# Editing a nanobody against 7-methyl-GTP pyrophosphatase

The target was 7-methyl-GTP pyrophosphatase from Pseudomonadota.

Target sequence: MDDKLELVLASSSPYRRDLLKKLQLPFRFQTPDIDETPFPDENAWQAAKRLSRSKALQIASDNPDAIIIASDQTAECEEQLLLKPGSPENARKQLAQISGKTVSFYTGLCVFCVGKNLDKTVIEKTVVTFRQLSAKEINHYLAKEPAEDCLGAFKSEGLGITLLESISTNDPNALIGLPLIALSGILRDAGFEIP

Starting nanobody, numbered sequentially rather than by an antibody scheme: QVQLQESGGGLVQPGGSLRLSCAASGLTSSINSMGWFRQAPGKEREFVAMIDLKLGVTDYADSVKGRFTISRDNGKNTVYLQMDSLKPEDTAVYYCAAFKGYPGPGAFRSGAASWGQGTQVTVSS

Modelled complex:
């Protein structure tokens, strides 16, 4: 595909914007406005898949000549959905909740372009196992690295790596918020030179 | 409030065809998609097909791909389900639904903004 096609990131996330910059392609971003409430019978990976594509389709409606990149991340522990903490107190509670447990993160990626027969949605799974964490460790970590805007209340790319027993993933960027391995492959298939 | 009315159901022999219609009134700009679901006796309601009202993107359940076609009549707020090569397993009450966003195939039992009353399709010799 022609490198002159505009890329639009359908996200307000600064993490996703920073990740997309790694591809060194021009892009702009536009915030989607969809109802992100999971359906009652929807599990975490179904929600990530649905919401990533819903975001892409909404932004595509106003951008008929652009390739839309959208993503959504969900997480579950013991089959219960996790939410972003939203406050320092909730971050402490979430880390206490997942201490010593395994959390599955699902990062959906949709790449869509109106009229170019491009409508691809993929899911990247990241399995994170946490060490047994004391309240003192949790408080000390969050004092050094606030993470109330992150699912799991930690940042794997920073000090948060020290809270983990293991990570299993095909793409560590997916856990941060955007599956760059998959994205680069889809864009290459669409005609972009990457690298 | 979005109101949906299905029509076109009936009795048909195996291999036959039917065309369902779903007329919508009160569509707002917040409604992005419409779809068809079905419920056979003693079974749970399942996804059949969905269409994005602006972009025309469609999705189908695996069990109906190649046999069913969803479409929209531009300007009349009507969505159609063309059902070809019908089988006894297609016997069900077919429901039209409208959604904010585009839930896609994973939206089985989703929280639709509105549902129709249903139309019976019976495939029997």

All structures and outcomes here were computed, and none was confirmed by experiment.

## Round 1: Asn32Gln/Lys100Arg/Arg109Lys

What Asn32Gln/Lys100Arg/Arg109Lys produced was tighter predicted binding than the starting design had. In the binder's CDR1 loop, Asn32 had made no lasting contact, whereas Gln32, one methylene longer, rested against target Gln58. In CDR3, position 100 had no steady partner before or after, and position 109 gave up a faint contact with target Asp41. Glutamine's extra reach may have helped, but the edits were not tested separately. All three were kept, forming the new baseline.

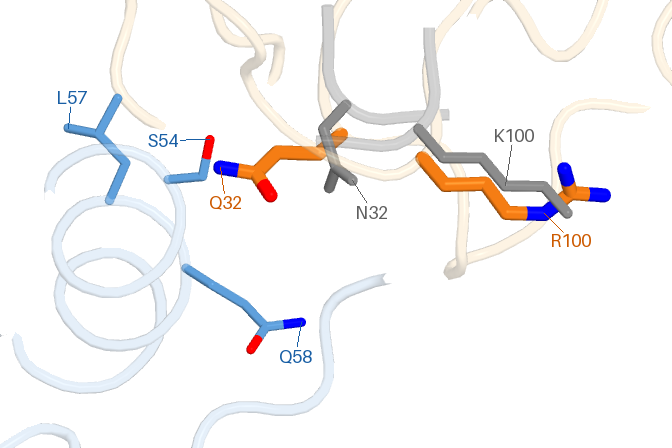
Asn32Gln/Lys100Arg, with old side chains in gray, new ones in orange, and target Ser54, Leu57 and Gln58 in blue. In every panel, a dashed line is a polar contact in that particular model; the description keeps to bonds found in a majority of the models.

## Round 2: Asp52His/Gly101Asp/Pro105Asp

With Asp52His/Gly101Asp/Pro105Asp, predicted affinity improved over the baseline. In CDR2, Asp52 had only grazed target Leu57, while His52 packed against it, a ring being a more natural neighbor for leucine than a carboxylate. In CDR3, two previously idle positions met basic residues: Asp101 formed a salt bridge with target Arg50, and Asp105 just reached target Lys49.

Elsewhere, binder Lys54 gained a hydrogen bond to the backbone of target Ser61, binder Phe108 settled against target Asp41 and Glu42, and binder Pro103 left target Phe39. Better packing and charge pairing may both have contributed, and all three edits were carried forward.

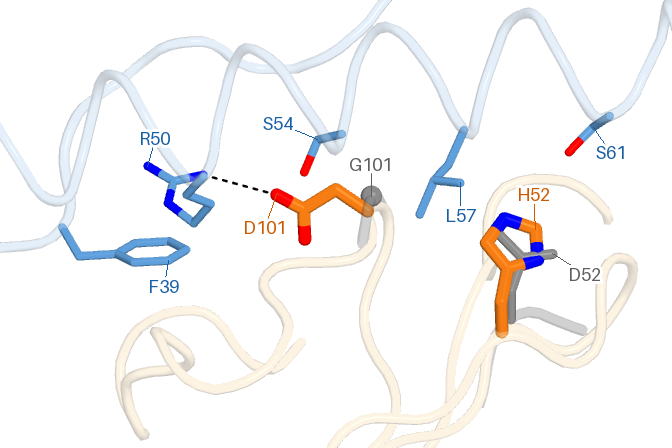
Gly101Asp and Asp52His with target Phe39, Arg50, Ser54, Leu57 and Ser61.

## Round 3: Asp101Trp/Gly104Asp/Ser110Arg

Predicted affinity after Asp101Trp/Gly104Asp/Ser110Arg was greatly reduced. In the baseline's CDR3, Asp101 had paired with target Arg50, Gly104 had brushed target Arg53, and Ser110 had lain against target Pro40. The variant could not be placed reliably, so its contacts were unknown. Losing a charge pair and adding bulk at three sites were both plausible causes. The baseline stood.

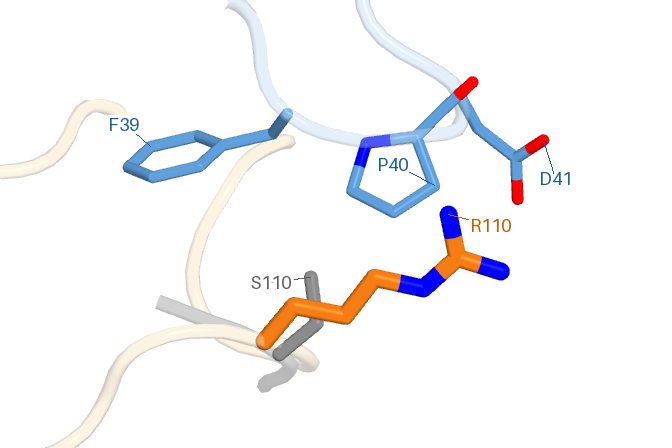
Ser110Arg, with the variant laid onto the baseline's pose, beside target Phe39, Pro40 and Asp41.

## Round 4: Leu55Tyr

What Leu55Tyr produced was far weaker predicted binding. This CDR2 leucine had sat in a largely hydrophobic patch formed by target Leu57, Ala60, Ser61 and Phe112. With tyrosine there, no trustworthy complex emerged. Because the edit came alone, the loss could be assigned to it; the likely reason was that a long, rigid ring with a polar tip did not fit where a compact aliphatic group had. Leucine stayed.

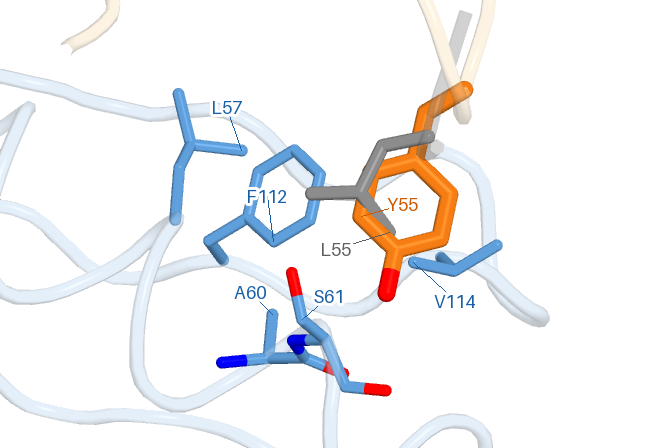
Leu55Tyr with target Leu57, Ala60, Ser61, Phe112 and Val114.

## Round 5: Asp59Glu/Pro103Glu/Phe108Tyr

With Asp59Glu/Pro103Glu/Phe108Tyr, modelled affinity declined steeply from the baseline. Binder Asp59 had formed a salt bridge with target Arg53, binder Pro103 had leaned on target Arg50, and binder Phe108 had covered target Phe39, Asp41 and Glu42. The variant's placement was too uncertain to interpret. A longer acid could have upset the bridge, or removing proline could have loosened CDR3, but no single edit could be blamed. The set was discarded.

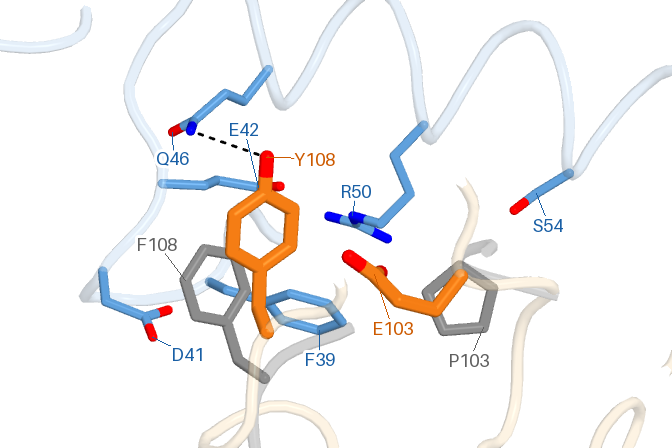
Phe108Tyr and Pro103Glu with target Phe39, Asp41, Glu42 and Arg50.

## Round 6: Leu55Ser/Asp105Thr/Phe108Tyr

Expected affinity after Leu55Ser/Asp105Thr/Phe108Tyr was much lower, with no dependable binding arrangement. Serine removed most of the nonpolar surface that binder Leu55 had offered target Leu57 and Phe112. Threonine removed a negative charge near target Lys49, and tyrosine added a hydroxyl to the ring beside target Glu42. Round 4 made position 55 a reasonable suspect, although this combination could not prove it. The baseline was unchanged.

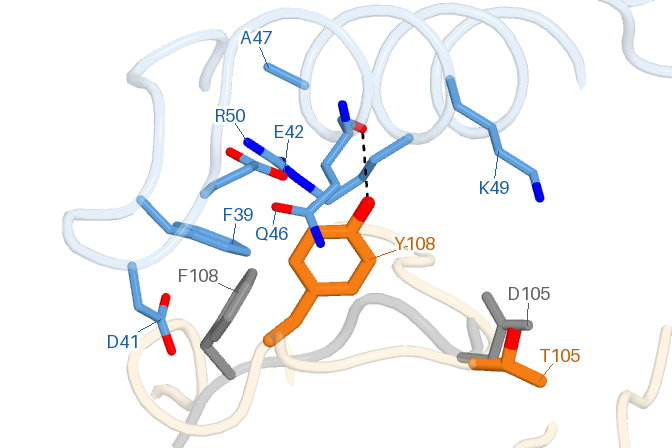
Phe108Tyr and Asp105Thr with target Phe39, Asp41, Glu42, Lys49 and Arg50.

## Round 7: Leu55Phe/Tyr102Asp/Gly106Lys

What Leu55Phe/Tyr102Asp/Gly106Lys yielded was much weaker computed binding, again without a credible complex. Phenylalanine kept binder position 55 hydrophobic but changed its shape. Binder Tyr102 had made a backbone hydrogen bond to target Ser54 and packed against target Leu57, a surface poorly suited to aspartate. Lysine put a long, charged chain where binder Gly106 had skimmed target Phe39. Any of these could have hurt, and none was kept.

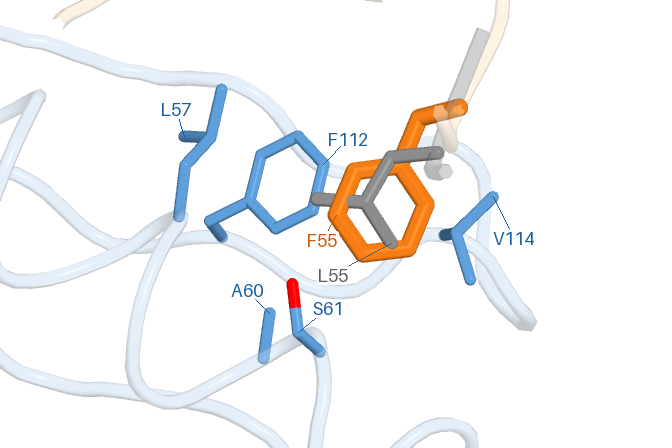
Leu55Phe with target Leu57, Ala60, Ser61, Phe112 and Val114.

## Round 8: Pro103Leu/Ala107Gly

With Pro103Leu/Ala107Gly, predicted affinity rose above the baseline. Binder Pro103 had contacted only target Arg50, whereas leucine spanned both that residue and target Phe39. Binder position 107 had no stable contact in either form.

Neighboring contacts shifted too. Binder Asp101 traded its salt bridge with target Arg50 for a hydrogen bond to the backbone of target Asp35, and binder Asp105 formed a salt bridge with target Lys49. Binder Val57 gained packing against target Leu57, while binder Ser110 eased off target Pro40. Added hydrophobic contact and a more flexible loop may have worked together. Both edits entered the baseline.

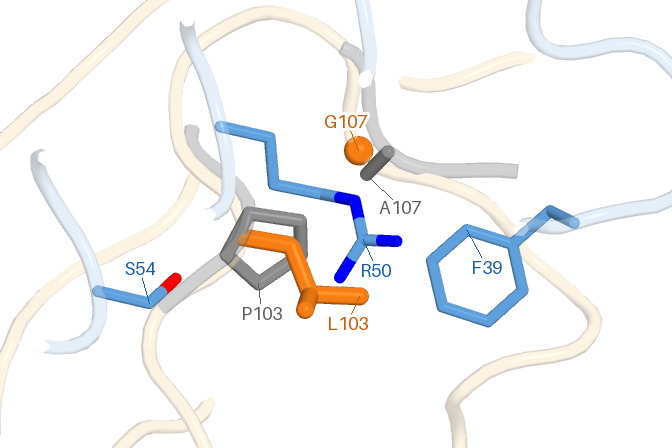
Pro103Leu/Ala107Gly with target Phe39, Arg50 and Ser54.

## Round 9: Arg100Glu

Predicted affinity after Arg100Glu was reduced. Neither side chain at this CDR3 position held a steady contact, yet binder Asp101 lost its hydrogen bond to target Asp35, and binder Val57 parted from target Leu57. The effect therefore appeared indirect. Perhaps another negative charge, next to binder Asp101 and in the vicinity of target Asp33 and Asp35, displaced the loop. Arginine was retained.

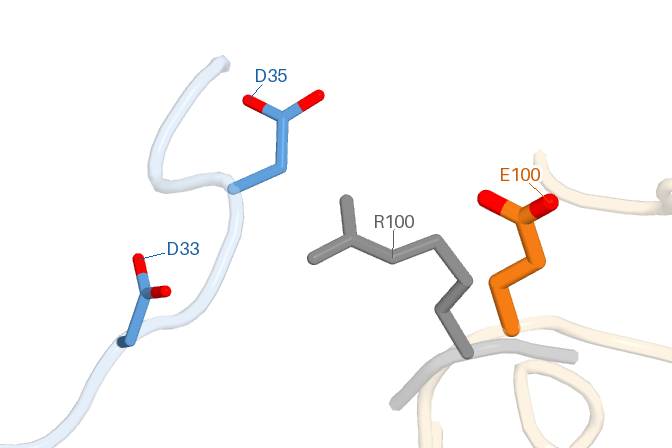
Arg100Glu with target Asp33 and Asp35.

## Round 10: Arg100Gly/Asp101Asn/Phe108Trp

What Arg100Gly/Asp101Asn/Phe108Trp produced was far weaker modelled binding. Binder Phe108 had touched target Phe39, Asp41, Glu42 and Arg50, but tryptophan held none of them. Binder Asn101 only grazed target Ile34 and Asp35, where aspartate had packed and hydrogen-bonded, and binder position 100 remained without a partner. Binder His52 and Leu103 also lost their packing. An oversized ring or a glycine-loosened loop might have unseated this much of the interface. The edits were dropped.

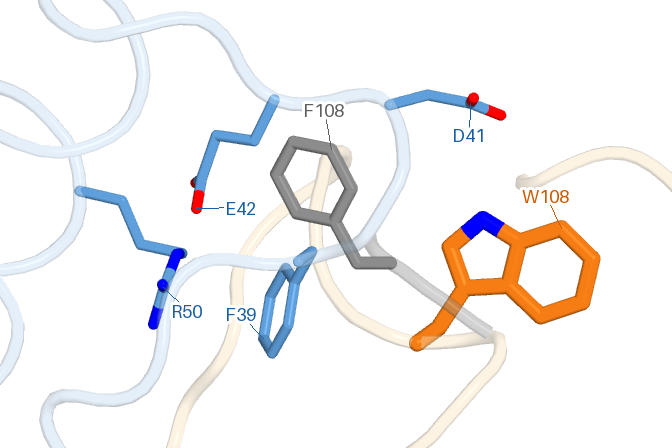
Phe108Trp with target Phe39, Asp41, Glu42 and Arg50.

## Round 11: Phe108Pro

With Phe108Pro, computed affinity fell far below the baseline. Proline still met target Phe39 and Glu42 but no longer reached target Asp41 or Arg50. Binder Asp101 switched from target Asp35 back to target Arg50, binder Tyr102 picked up target Arg53, and binder Val57 lost target Leu57. The new contacts evidently did not compensate, suggesting that the site needed a broad aromatic face, a backbone free of proline's constraint, or both. Proline was rejected.

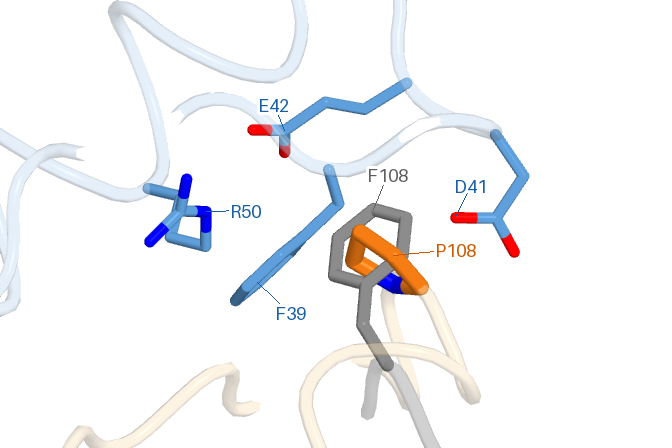
Phe108Pro with target Phe39, Asp41, Glu42 and Arg50.

## Round 12: Arg100Tyr/Leu103Glu

Predicted affinity after Arg100Tyr/Leu103Glu was sharply reduced, and the binder found no convincing position. Its Arg100 had lacked a steady partner, whereas its Leu103 had lain across target Phe39 and Arg50. Glutamate might look attractive near an arginine, but it would be a poor substitute for leucine against a phenyl ring. Both variants carrying Glu103 had now fared badly, though always alongside other edits. The baseline held.

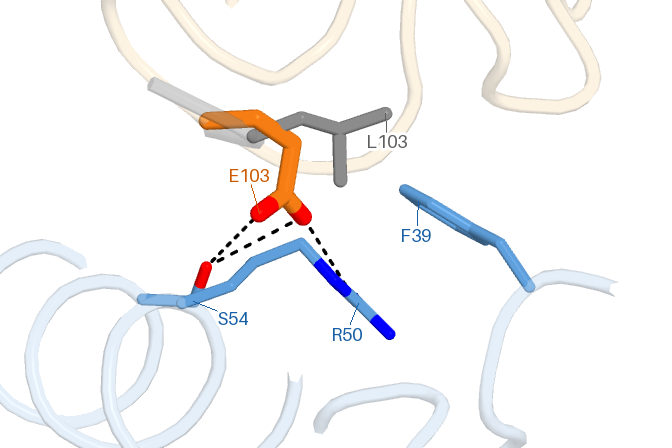
Leu103Glu with target Phe39, Arg50 and Ser54.

## Round 13: Leu55Asn/Asp101Ser/Leu103Tyr

What Leu55Asn/Asp101Ser/Leu103Tyr gave was much weaker predicted binding, with no reliable structure to inspect. A polar amide replaced the leucine nestled among target Leu57, Ala60, Phe112 and Val114. Serine shortened the residue that had reached target Ile34 and Asp35, and tyrosine enlarged the one against target Phe39 and Arg50. With three contact sites altered at once, the cause remained unresolved, and the edits were set aside.

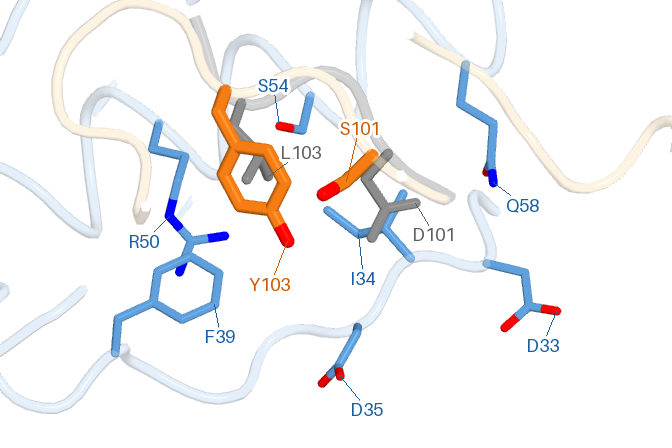
Leu103Tyr and Asp101Ser, with the variant laid onto the baseline's pose, beside target Ile34, Asp35, Phe39 and Arg50.

## Round 14: Gln32Arg/Gly111Tyr

With Gln32Arg/Gly111Tyr, expected affinity dropped far below the baseline. Binder Gln32 by now only brushed target Gln58 and Ser61, and arginine kept just the first of those light contacts. Binder Tyr111 packed against target Phe39 and Pro40, where glycine had scarcely reached the former. However, three binder residues lost partners: Leu103 left target Arg50, Asp105 its bridge to target Lys49, and Phe108 target Asp41. The new ring may have won its contacts by displacing the rest of CDR3. Neither edit was kept.

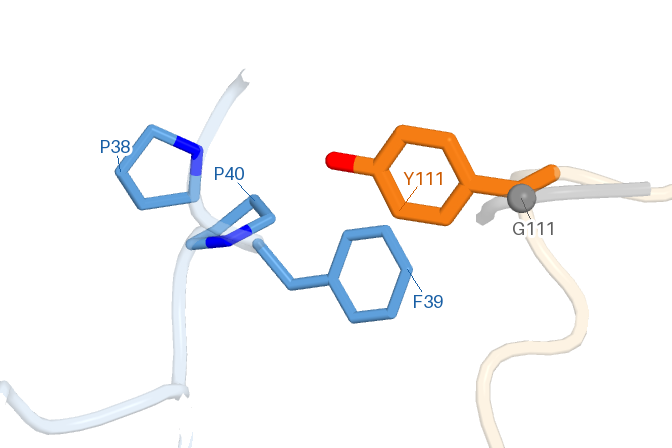
Gly111Tyr with target Pro38, Phe39 and Pro40.

## Round 15: Gly104Ile

Modelled affinity after Gly104Ile was greatly reduced, and the complex became uncertain. Binder Gly104 had made only glancing contact with target Arg53, too little to explain the loss. Glycine fits tight spaces and allows backbone angles that a branched residue resists, and either property may have mattered between binder Leu103 and Asp105. Glycine remained.

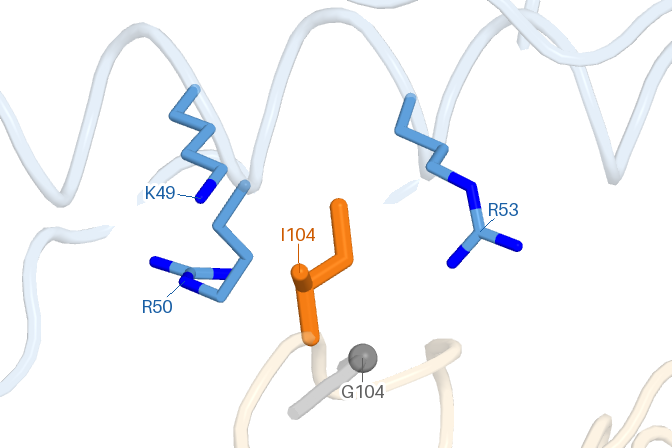
Gly104Ile with target Lys49, Arg50 and Arg53.

## Round 16: Phe108Tyr

What Phe108Tyr produced on its own was tighter predicted binding. The ring stayed against target Phe39, Glu42 and Arg50, gave up target Asp41, and gained a hydrogen bond to target Glu42, presumably through its new hydroxyl. The edit joined the baseline. Its presence in rounds 5 and 6 suggested that those losses had come from the accompanying edits or from the different CDR3 sequence at the time.

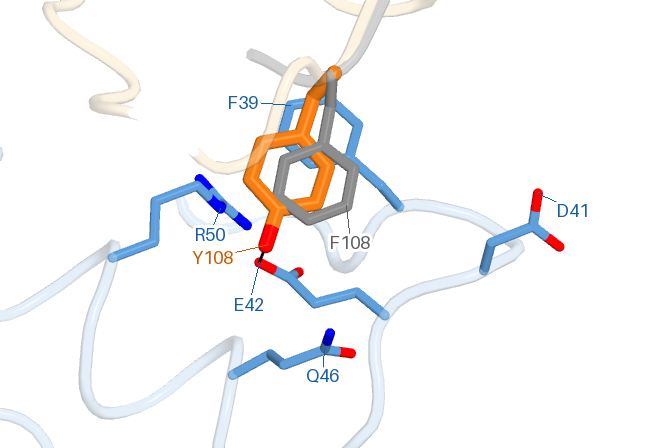
Phe108Tyr with target Phe39, Asp41, Glu42, Gln46 and Arg50.

## Round 17: Tyr102Trp/Leu103Tyr/Ser110Lys

With Tyr102Trp/Leu103Tyr/Ser110Lys, predicted affinity declined sharply from the baseline. Binder Trp102 preserved the contacts with target Ser54 and Leu57, but binder Tyr103 kept only target Phe39 and lost target Arg50. Binder Lys110 formed a salt bridge with target Asp35, where serine had grazed target Phe39 and Pro40. Meanwhile, binder Asp59 and Asp105 lost their bridges to target Arg53 and Lys49, and binder Tyr108 lost its hydrogen bond. Those losses probably outweighed the new charge pair, and the edits were discarded.

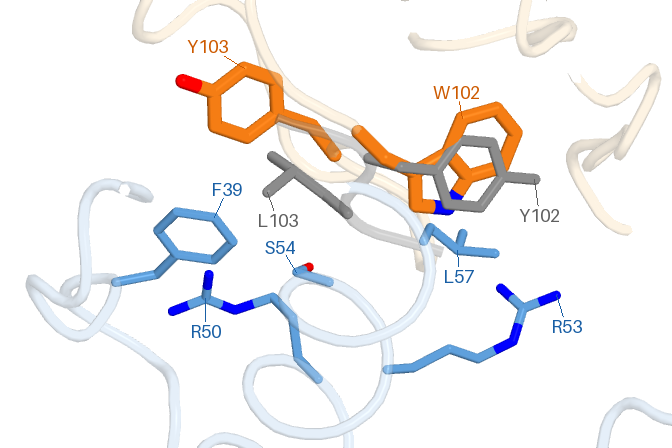
Tyr102Trp/Leu103Tyr with target Phe39, Arg50, Arg53, Ser54 and Leu57.

## The final design and what the target favored

The best design came from round 16 and was predicted to bind far better than the start. It carried Asn32Gln/Asp52His/Lys100Arg/Gly101Asp/Pro103Leu/Pro105Asp/Ala107Gly/Phe108Tyr/Arg109Lys.

Final sequence: QVQLQESGGGLVQPGGSLRLSCAASGLTSSIQSMGWFRQAPGKEREFVAMIHLKLGVTDYADSVKGRFTISRDNGKNTVYLQMDSLKPEDTAVYYCAAFRDYLGDGGYKSGAASWGQGTQVTVSS

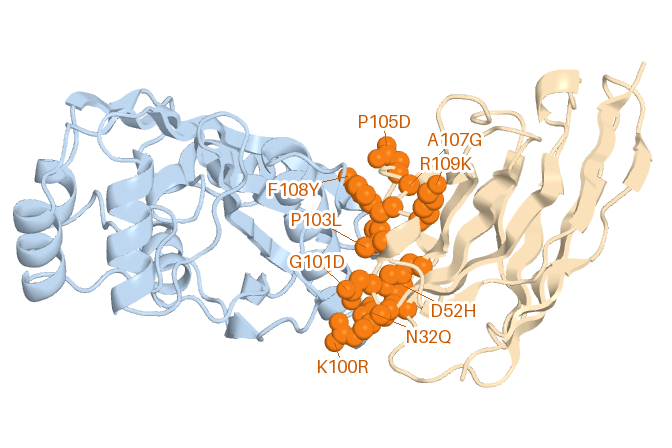
The final complex, with the target in pale blue, the binder in pale orange, and side chains that differ from the start as orange spheres.

In CDR2, the predictions favored compact packing around target Leu57, Ala60 and Phe112, supplied by binder His52, Leu55 and Val57. Complementary charges accompanied that patch, with binder Lys54 meeting target Asp62 and binder Asp59 meeting target Arg53.

In CDR3, they favored leucine at 103 and tyrosine at 108 against target Phe39 and Arg50, with the tyrosine also hydrogen-bonding to target Glu42. An aromatic residue at binder position 102 covered target Leu57, while aspartates at 101 and 105 engaged the target's Asp35 backbone and Lys49, respectively.

Single edits argued against tyrosine at binder position 55, glutamate at 100, isoleucine in place of Gly104, and proline at 108. Combined edits cast less certain doubt on other replacements for Leu55, glutamate or tyrosine at 103, and tryptophan at 108. Larger residues at 110 or 111 appeared only in variants that fared far worse, so the predictions favored preserving the central packing and salt bridges over adding contacts at their expense.